# Swapping residues in a minibinder for a Kp4 domain protein

The target is a killer toxin Kp4 domain-containing protein from Basidiomycota, possibly just one domain of it.

Target sequence: MKFFSAVSIAAAASTLASAATLPGLMKRQGNIDDRPTCGTTGDATLSDCQWLHDNWPDFPDWSPTCHYWGGSIQTAWRPACHGNCCVYVDWNGGLWADIQTAVGHLLGCGDKGKNTVNGVLQVVDSGRVCISNGDGCGDCFED

Starting design: MEELKAELKEFFIALYRYVFQTGVPVDPEEIKRVYESFKGEPSLDEKIEGLEKFKKKIGKYPELKEFVEELNRLIEKLRKQ

Predicted complex (target, then binder):
């Protein structure tokens, strides 16, 4: 019989060191790409996303996570929701106020006639901000 | 002053995220409660005293050295108000 060595995968623990310094965690993000990709994520309710943006929580909730495939298993965070609107991020950095600004740009993906919105926005050289419906990773980050 | 309030808010959010994700034995809910205590109308001296006390509390953990240094920087900016 073969030995089967259990290799411990410490993927989640290693991410704390990648944001290693407080200045990186508190620096304003680089240019937010103001041309989001619309129509590629799960449909959120536009009026719920508008409300979430306009009544932005003082603190994110970093405890909700989800997993998606991106060449390997990846982790994303879902730090705020209102109704059928949730914001997702695929990295554990960035200022909370900058994430709010990115959500504001994503509202431009909305369809007022249907009261729907979905989309993802790349923060240059950092990660992505997505709005979606709160199911799993909201179809935000696949590929 | 509004910029400094924003910097303090982001400091507490970043510390909350770091402690929650790394398991340093500081209660994440206490971090939120300390931030919330400054949303009232404490005097500048009361804010500084409270932040100095919190700095001492988190200063027991070597993992938080950079957070302690940043908090000290923010306290010094408050003293210059």
């Amino acid at each position: 019989m073969k030995f089967f060595s259990a290799v411990s995968i410490a993927a989640a623990a290693s991410t704390l060191a990648s944001a290693a310094t407080l200045p990186g965690l508190m620096k304003r993000q680089g240019n937010i790409d103001d041309r989001p990709t619309c129509g590629t994520t799960g449909d959120a309710t536009l009026s719920d996303c508008q409300w979430l943006h306009d009544n932005w929580p003082d603190f994110p909730d970093w405890s909700p996570t989800c997993h998606y495939w991106g060449g390997s298993i990846q982790t994303a965070w879902r730090p705020a929701c209102h109704g059928n609107c949730c914001v997702y991020v695929d990295w554990n950095g960035g200022l909370w106020a900058d994430i709010q600004t990115a959500v504001g740009h994503l509202l431009g993906c909305g369809d007022k006639g249907k009261n729907t919105v979905n989309g993802v926005l790349q923060v240059v050289d950092s990660g992505r901000v997505c709005i979606s419906n709160g199911d799993g990773c909201g179809d935000c980050f696949e590929d | 002053m509004e910029e400094l309030k924003a910097e303090l808010k982001e400091f507490f959010i970043a510390l909350y995220r770091y402690v929650f994700q790394t398991g340093v034995p500081v209660d994440p809910e206490e971090i939120k409660r300390v931030y919330e205590s400054f949303k009232g109308e404490p005097s500048l001296d009361e804010k500084i005293e409270g932040l100095e006390k919190f700095k001492k509390k988190i200063g027991k953990y070597p993992e938080l050295k950079e957070f302690v240094e940043e908090l000290n920087r923010l306290i010094e900016k408050l003293r210059k108000q």

The 81-residue binder lays helix 1 across a target surface made largely of loops, including Asp58 to Ser63 and Asn92 to Leu95. Helix 2 sits beside the target's Asp58 and Phe59, while helix 4 meets its helical Leu22 and Met26.

All structures and binding effects here are a prediction model's estimates, not measurements. Each design is built from and compared with the current lead, initially the starting design.

## E10D

The binder's Glu10, in helix 1, packs against the target's Leu95 and Trp96 and hydrogen-bonds to the backbone of Trp96 and Ala97. Following E10D, the binder is predicted to bind less tightly. It shifts, and Asp10 rests on the target's Leu25 instead. Aspartate keeps the charge but is probably too short to reach that backbone.

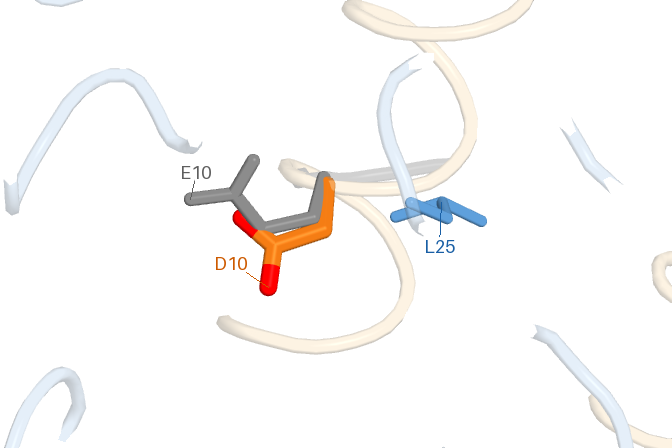
E10D near the target's Leu25, with the old side chain gray, the new one orange and target residues blue. Dashes in these pictures mark polar contacts in a single prediction; only those that persist from model to model count as bonds in the text.

## E66S and E70K

In helix 4, Glu66 packs on the target's Leu22 and hydrogen-bonds to its backbone, while Glu70 touches Leu22 and Met26. The variant with both swaps is the weaker binder in the model. No reliable pose emerges. Shortening one side chain or reversing the other's charge could be responsible.

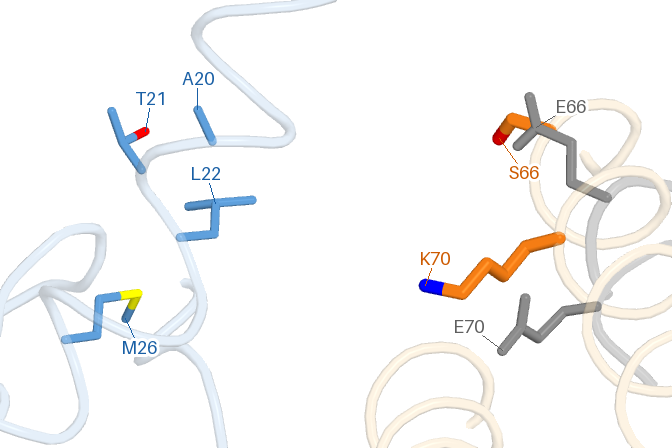
E66S and E70K with the target's Leu22 and Met26.

## E10I

This swap replaces Glu10's bonds to the target's Trp96 and Ala97 with a branched hydrocarbon. The modelled interface after E10I is much less stable. The binder has no convincing placement, plausibly because isoleucine's side chain cannot accept hydrogen bonds.

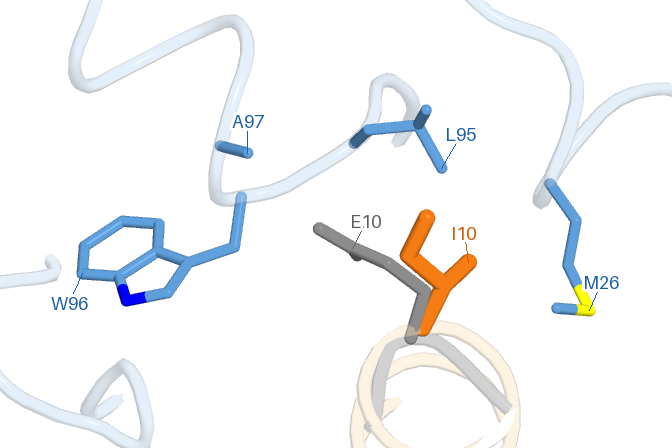
E10I overlaid on the lead's pose near the target's Leu95, Trp96 and Ala97.

## Y35M

Tyr35, in helix 2, packs against the target's Phe59. Where Y35M is made, predicted affinity slips. The pose becomes uncertain; flexible methionine may support Phe59 less well than a flat aromatic ring does.

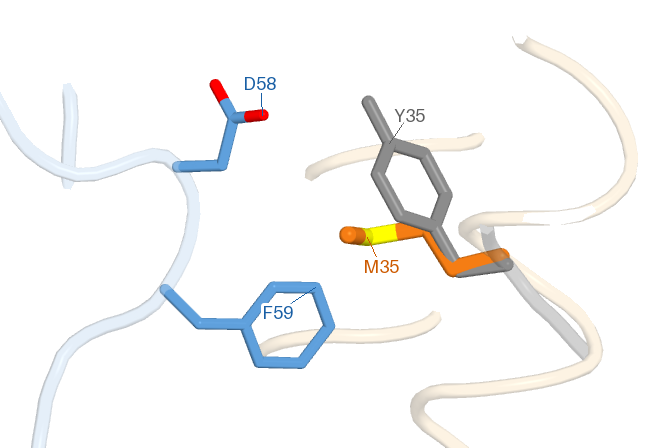
Y35M overlaid on the lead's pose beside the target's Asp58 and Phe59.

## E10V

Here valine replaces Glu10, the partner of the target's Leu95, Trp96 and Ala97. With E10V included, the binder is expected to fall far behind the current lead. The model cannot place it confidently. Valine likely lacks both the reach and the polar tip needed here.

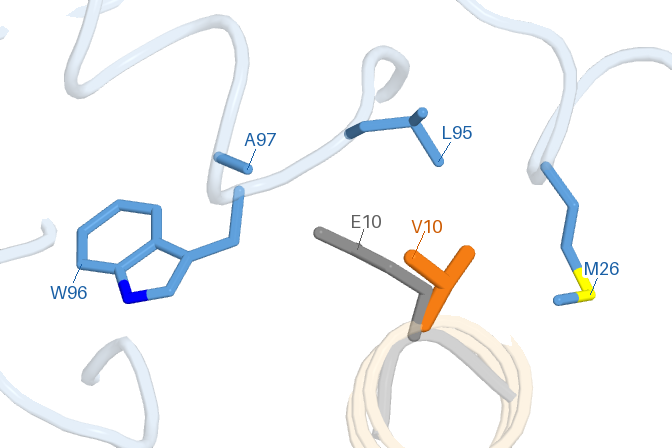
E10V overlaid on the lead's pose near the target's Leu95, Trp96 and Ala97.

## R17I

Arg17, in helix 1, lies against the target's Trp62, Asn92 and Gly93 and hydrogen-bonds to the backbone of Asn92 and Gly94. Following R17I, predicted binding is far looser. No dependable pose remains. The loop's carbonyl oxygens probably need a long hydrogen-bond donor, which isoleucine cannot supply.

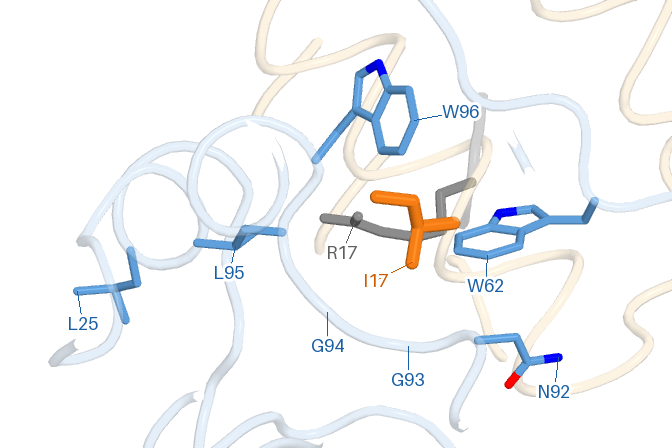
R17I with the target's Trp62, Asn92, Gly93 and Gly94.

## I13M and T22R

On helix 1, Ile13 nestles against the target's Phe59, Pro60 and Trp96, and Thr22 touches its Leu16. This double variant is computed to be much the weaker binder. Its placement is unresolved. Methionine may fit the nonpolar cluster poorly, or arginine may be unwelcome beside leucine; the two effects cannot be separated.

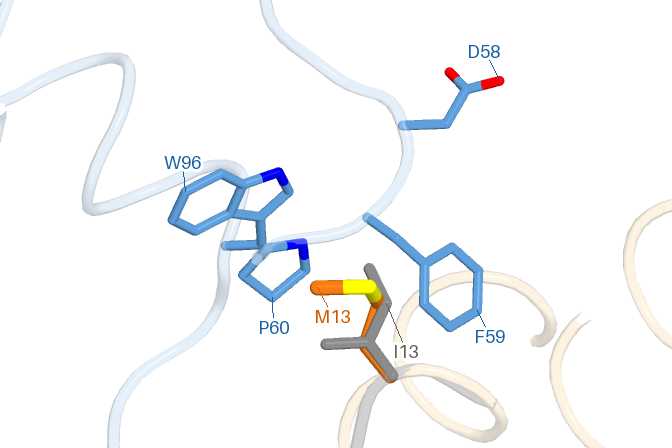
I13M overlaid on the lead's pose among the target's Phe59, Pro60 and Trp96.

## Q21M

Gln21, late in helix 1, hydrogen-bonds to the target's Asn92. The interface after Q21M is predicted to be more stable, and this design becomes the current lead. Met21 gives up the bond but packs against both Asn92 and the target's Leu25. Covering nonpolar surface apparently repays the loss of a bond that water could also provide.

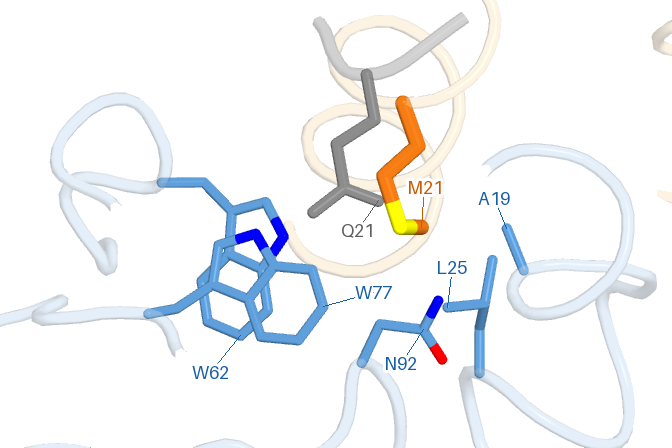
Q21M with the target's Leu25, Trp62 and Asn92.

## F12I

Phe12, in helix 1, only grazes the target's Phe59. Where F12I is made, computed affinity drops sharply. Yet Ile12 packs on Phe59, and Arg17 gains contact with the target's Leu25, although Glu66 loses its bond to the Leu22 backbone. These contacts do not explain so large a drop. Isoleucine branches close to the backbone and may sit awkwardly in this helix.

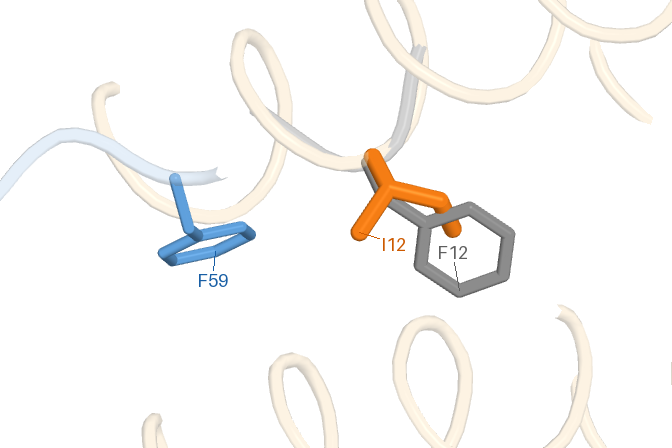
F12I beside the target's Phe59, with the old binder overlaid on the new pose.

## K9Y

Lys9, in helix 1, packs against the target's Asp58 and forms a salt bridge with it. As long as K9Y is included, the binder is predicted to badly underperform the current lead. No trustworthy pose is found, probably because neutral tyrosine cannot replace the charge pairing.

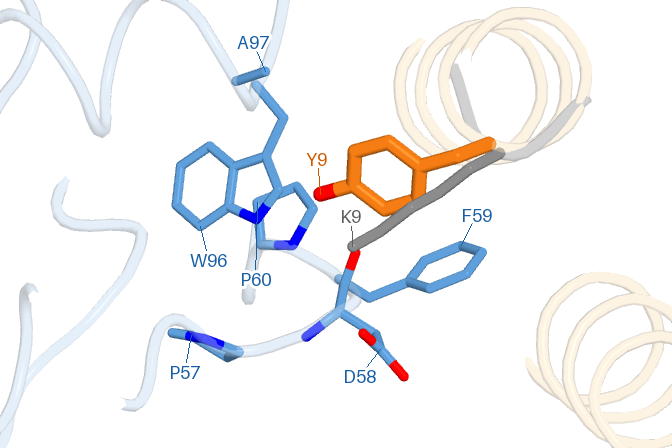
K9Y overlaid on the lead's pose near the target's Asp58.

## R17F and E66K

In the current lead, Arg17 packs on the target's Trp62 and hydrogen-bonds to the backbone of Leu25, Gly93 and Gly94. Glu66 holds the target's Leu22 through packing and a backbone bond. Following both swaps, the binder is expected to bind far less tightly. Its position is uncertain. Phenylalanine removes a donor and lysine replaces an acceptor, so either could contribute.

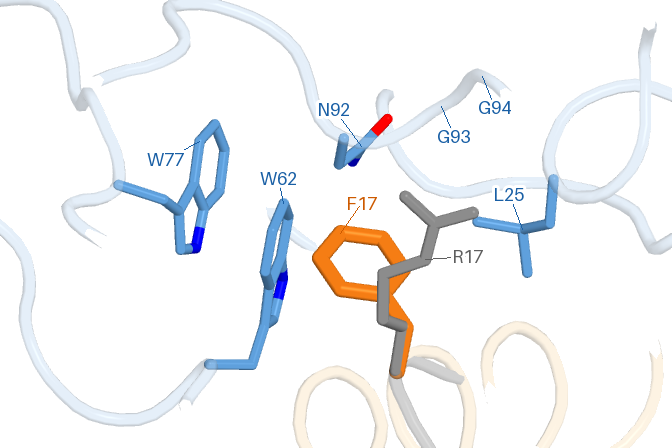
R17F overlaid on the lead's pose near the target's Leu25, Trp62, Gly93 and Gly94.

## E10V on the Q21M background

Glu10 still grips the target's Leu95, Trp96 and Ala97 in the current lead. Built from that lead, the E10V variant is by far the weaker binder in the prediction. The binder moves, Val10 packs on the target's Met26 and Leu95, and Glu66 loses its bond to Leu22. Nonpolar packing seems a poor substitute for glutamate's backbone bonds.

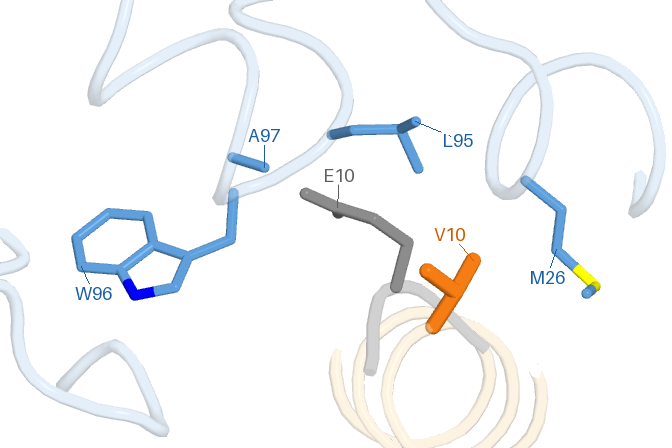
E10V with the target's Met26, Leu95, Trp96 and Ala97.

## R17K and Y35W

Arg17 touches the target's Trp62 and bonds to the backbone of Leu25, Gly93 and Gly94, while Tyr35 rests on its Phe59. The modelled interface after R17K and Y35W is more stable, so both swaps join the current lead.

Lys17 packs on the target's Leu25, Pro60 and Trp62 and bonds to the Asn92 backbone, while Trp35 stays on Phe59. The binder's Phe12 now packs on Phe59 too, and Met21 reaches Trp62. Lysine remains a long donor and tryptophan offers a broader ring, but neither can be credited alone. Glu66 loses its bond to the target's Leu22, suggesting that bond is dispensable.

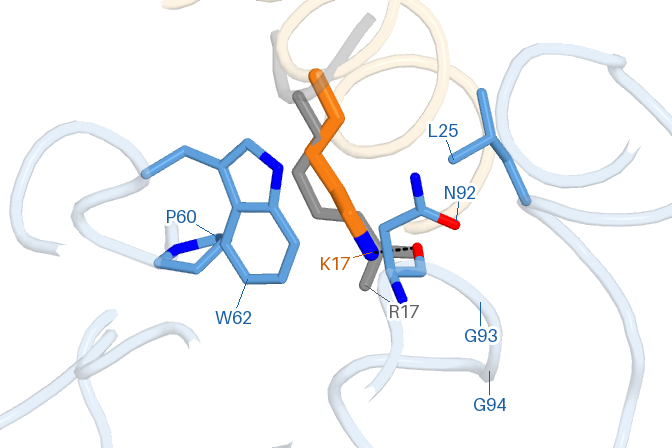
R17K with the target's Leu25, Pro60, Trp62 and Asn92.

## F67Y

Phe67, in helix 4, packs against the target's Leu22. Where F67Y is made, predicted affinity declines. Tyr67 keeps that contact and adds a hydrogen bond to the target's Pro23 backbone. However, the binder shifts: Phe11 and Ala14 leave the target's Met26, and Lys17 leaves Leu25. The new bond may cost more in helix 1 packing than it earns.

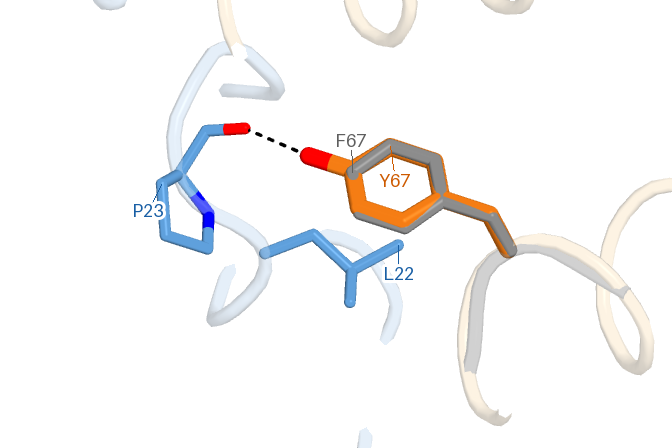
F67Y near the target's Leu22 and Pro23, with the old binder overlaid on the new pose.

## I13F

Ile13 sits among the target's Phe59, Pro60 and Trp96. With I13F, the binder is computed to trail the current lead by a wide margin. It finds no convincing pose. The ring is probably too bulky, and together with the earlier methionine design this suggests that shape matters as well as greasiness.

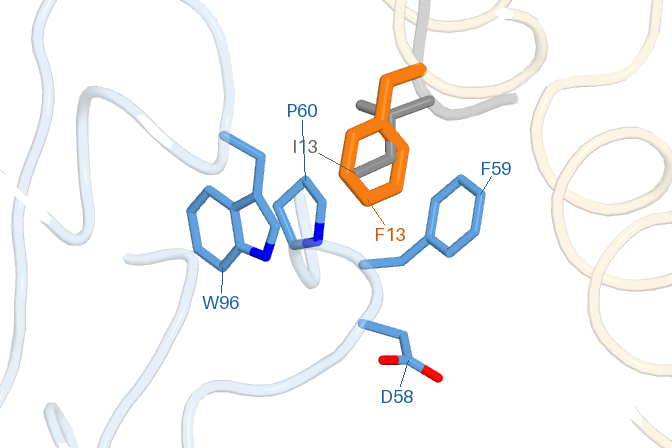
I13F with the target's Phe59, Pro60 and Trp96.

## F12L

Phe12 packs on the target's Phe59 in the current lead. Following F12L, the binder is predicted to bind more tightly, and it takes over as the current lead. Leu12 keeps the contact, the binder's Ile31 joins it on Phe59, and Trp35 gains packing and a hydrogen bond with the target's Asp58. The smaller side chain may let helix 2 settle closer. Leucine also suits helices better than isoleucine, though F12I was made in a different background.

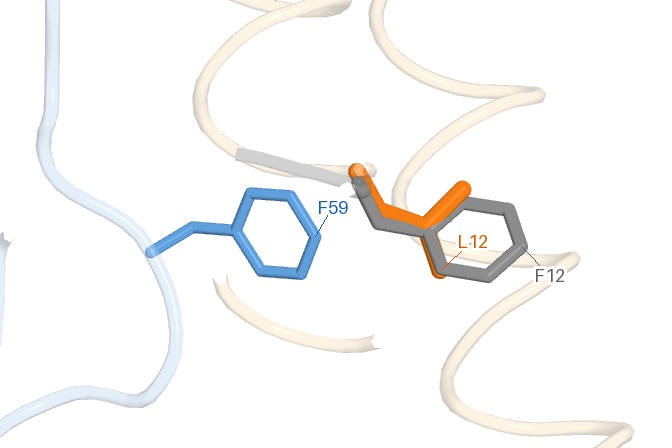
F12L beside the target's Phe59.

## K17I and K32R

Lys17 packs on the target's Leu25 and Trp62 and bonds to the Asn92 backbone, while Lys32, in helix 2, lies against its Phe59. The variant carrying both swaps is much the weaker binder in the model. The pose moves, leaving Ile17 just brushing the target's Asn92 and Gly94, and Arg32 its Phe59 and Pro60. The binder's Phe11 and Ile31 lose their hold on Met26 and Phe59, respectively. Given R17I, the missing donor is the likelier cause, though K32R may contribute.

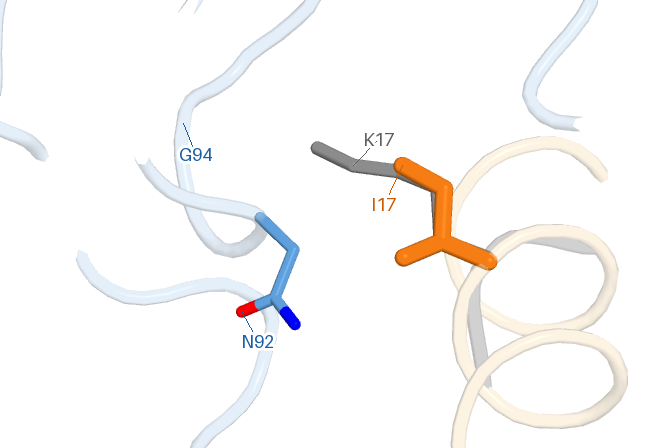
K17I near the target's Asn92 and Gly94, with the old binder overlaid on the new pose.

## E70R

Glu70 packs against the target's Leu22. The interface after E70R is predicted to be far less stable. Arg70 makes no lasting target contact, and the binder shifts, pulling Phe11 off the target's Met26 and Ala14 off Leu25 and Met26. The earlier design containing E70K also fell behind, so positive charge may be unwelcome, although a contact with leucine does not explain why.

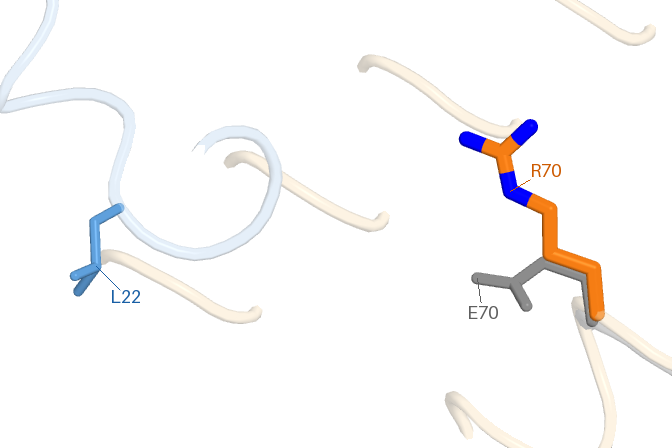
E70R beside the target's Leu22.

## The overall best design

The best design carries F12L, R17K, Q21M and Y35W. It is predicted to bind far better than the start, with a confidently modelled interface.

Final sequence: MEELKAELKEFLIALYKYVFMTGVPVDPEEIKRVWESFKGEPSLDEKIEGLEKFKKKIGKYPELKEFVEELNRLIEKLRKQ

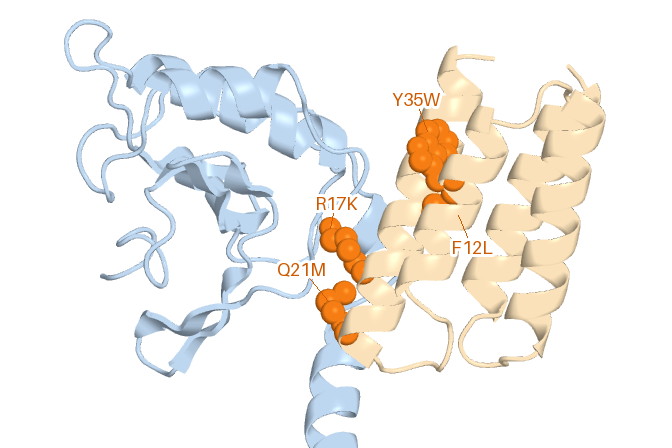
The whole complex, with the target pale blue, the binder pale orange and the swapped side chains as orange spheres.

## What this target wants from a binder

The predictions favor precise polar anchors on helix 1: lysine at binder position 9 for the target's Asp58, glutamate at 10 for the Trp96 and Ala97 backbone, and a long, positive donor at 17 for the loop around Asn92.

They also favor close nonpolar packing. The binder's Leu12, Ile13, Tyr16, Ile31 and an aromatic ring at 35 surround the target's Phe59, while Phe11, Ala14 and Met21 cover its Leu25 and Met26. On helix 4, Glu66, Phe67 and Glu70 are best left resting on the target's Leu22.

The modelled results argue against shortening position 10, making 10 or 17 nonpolar, removing the charge at 9, placing isoleucine at 12, enlarging 13 or putting positive charge at 70. They also discourage adding a hydrogen bond, as Tyr67 does, at the expense of helix 1's packing.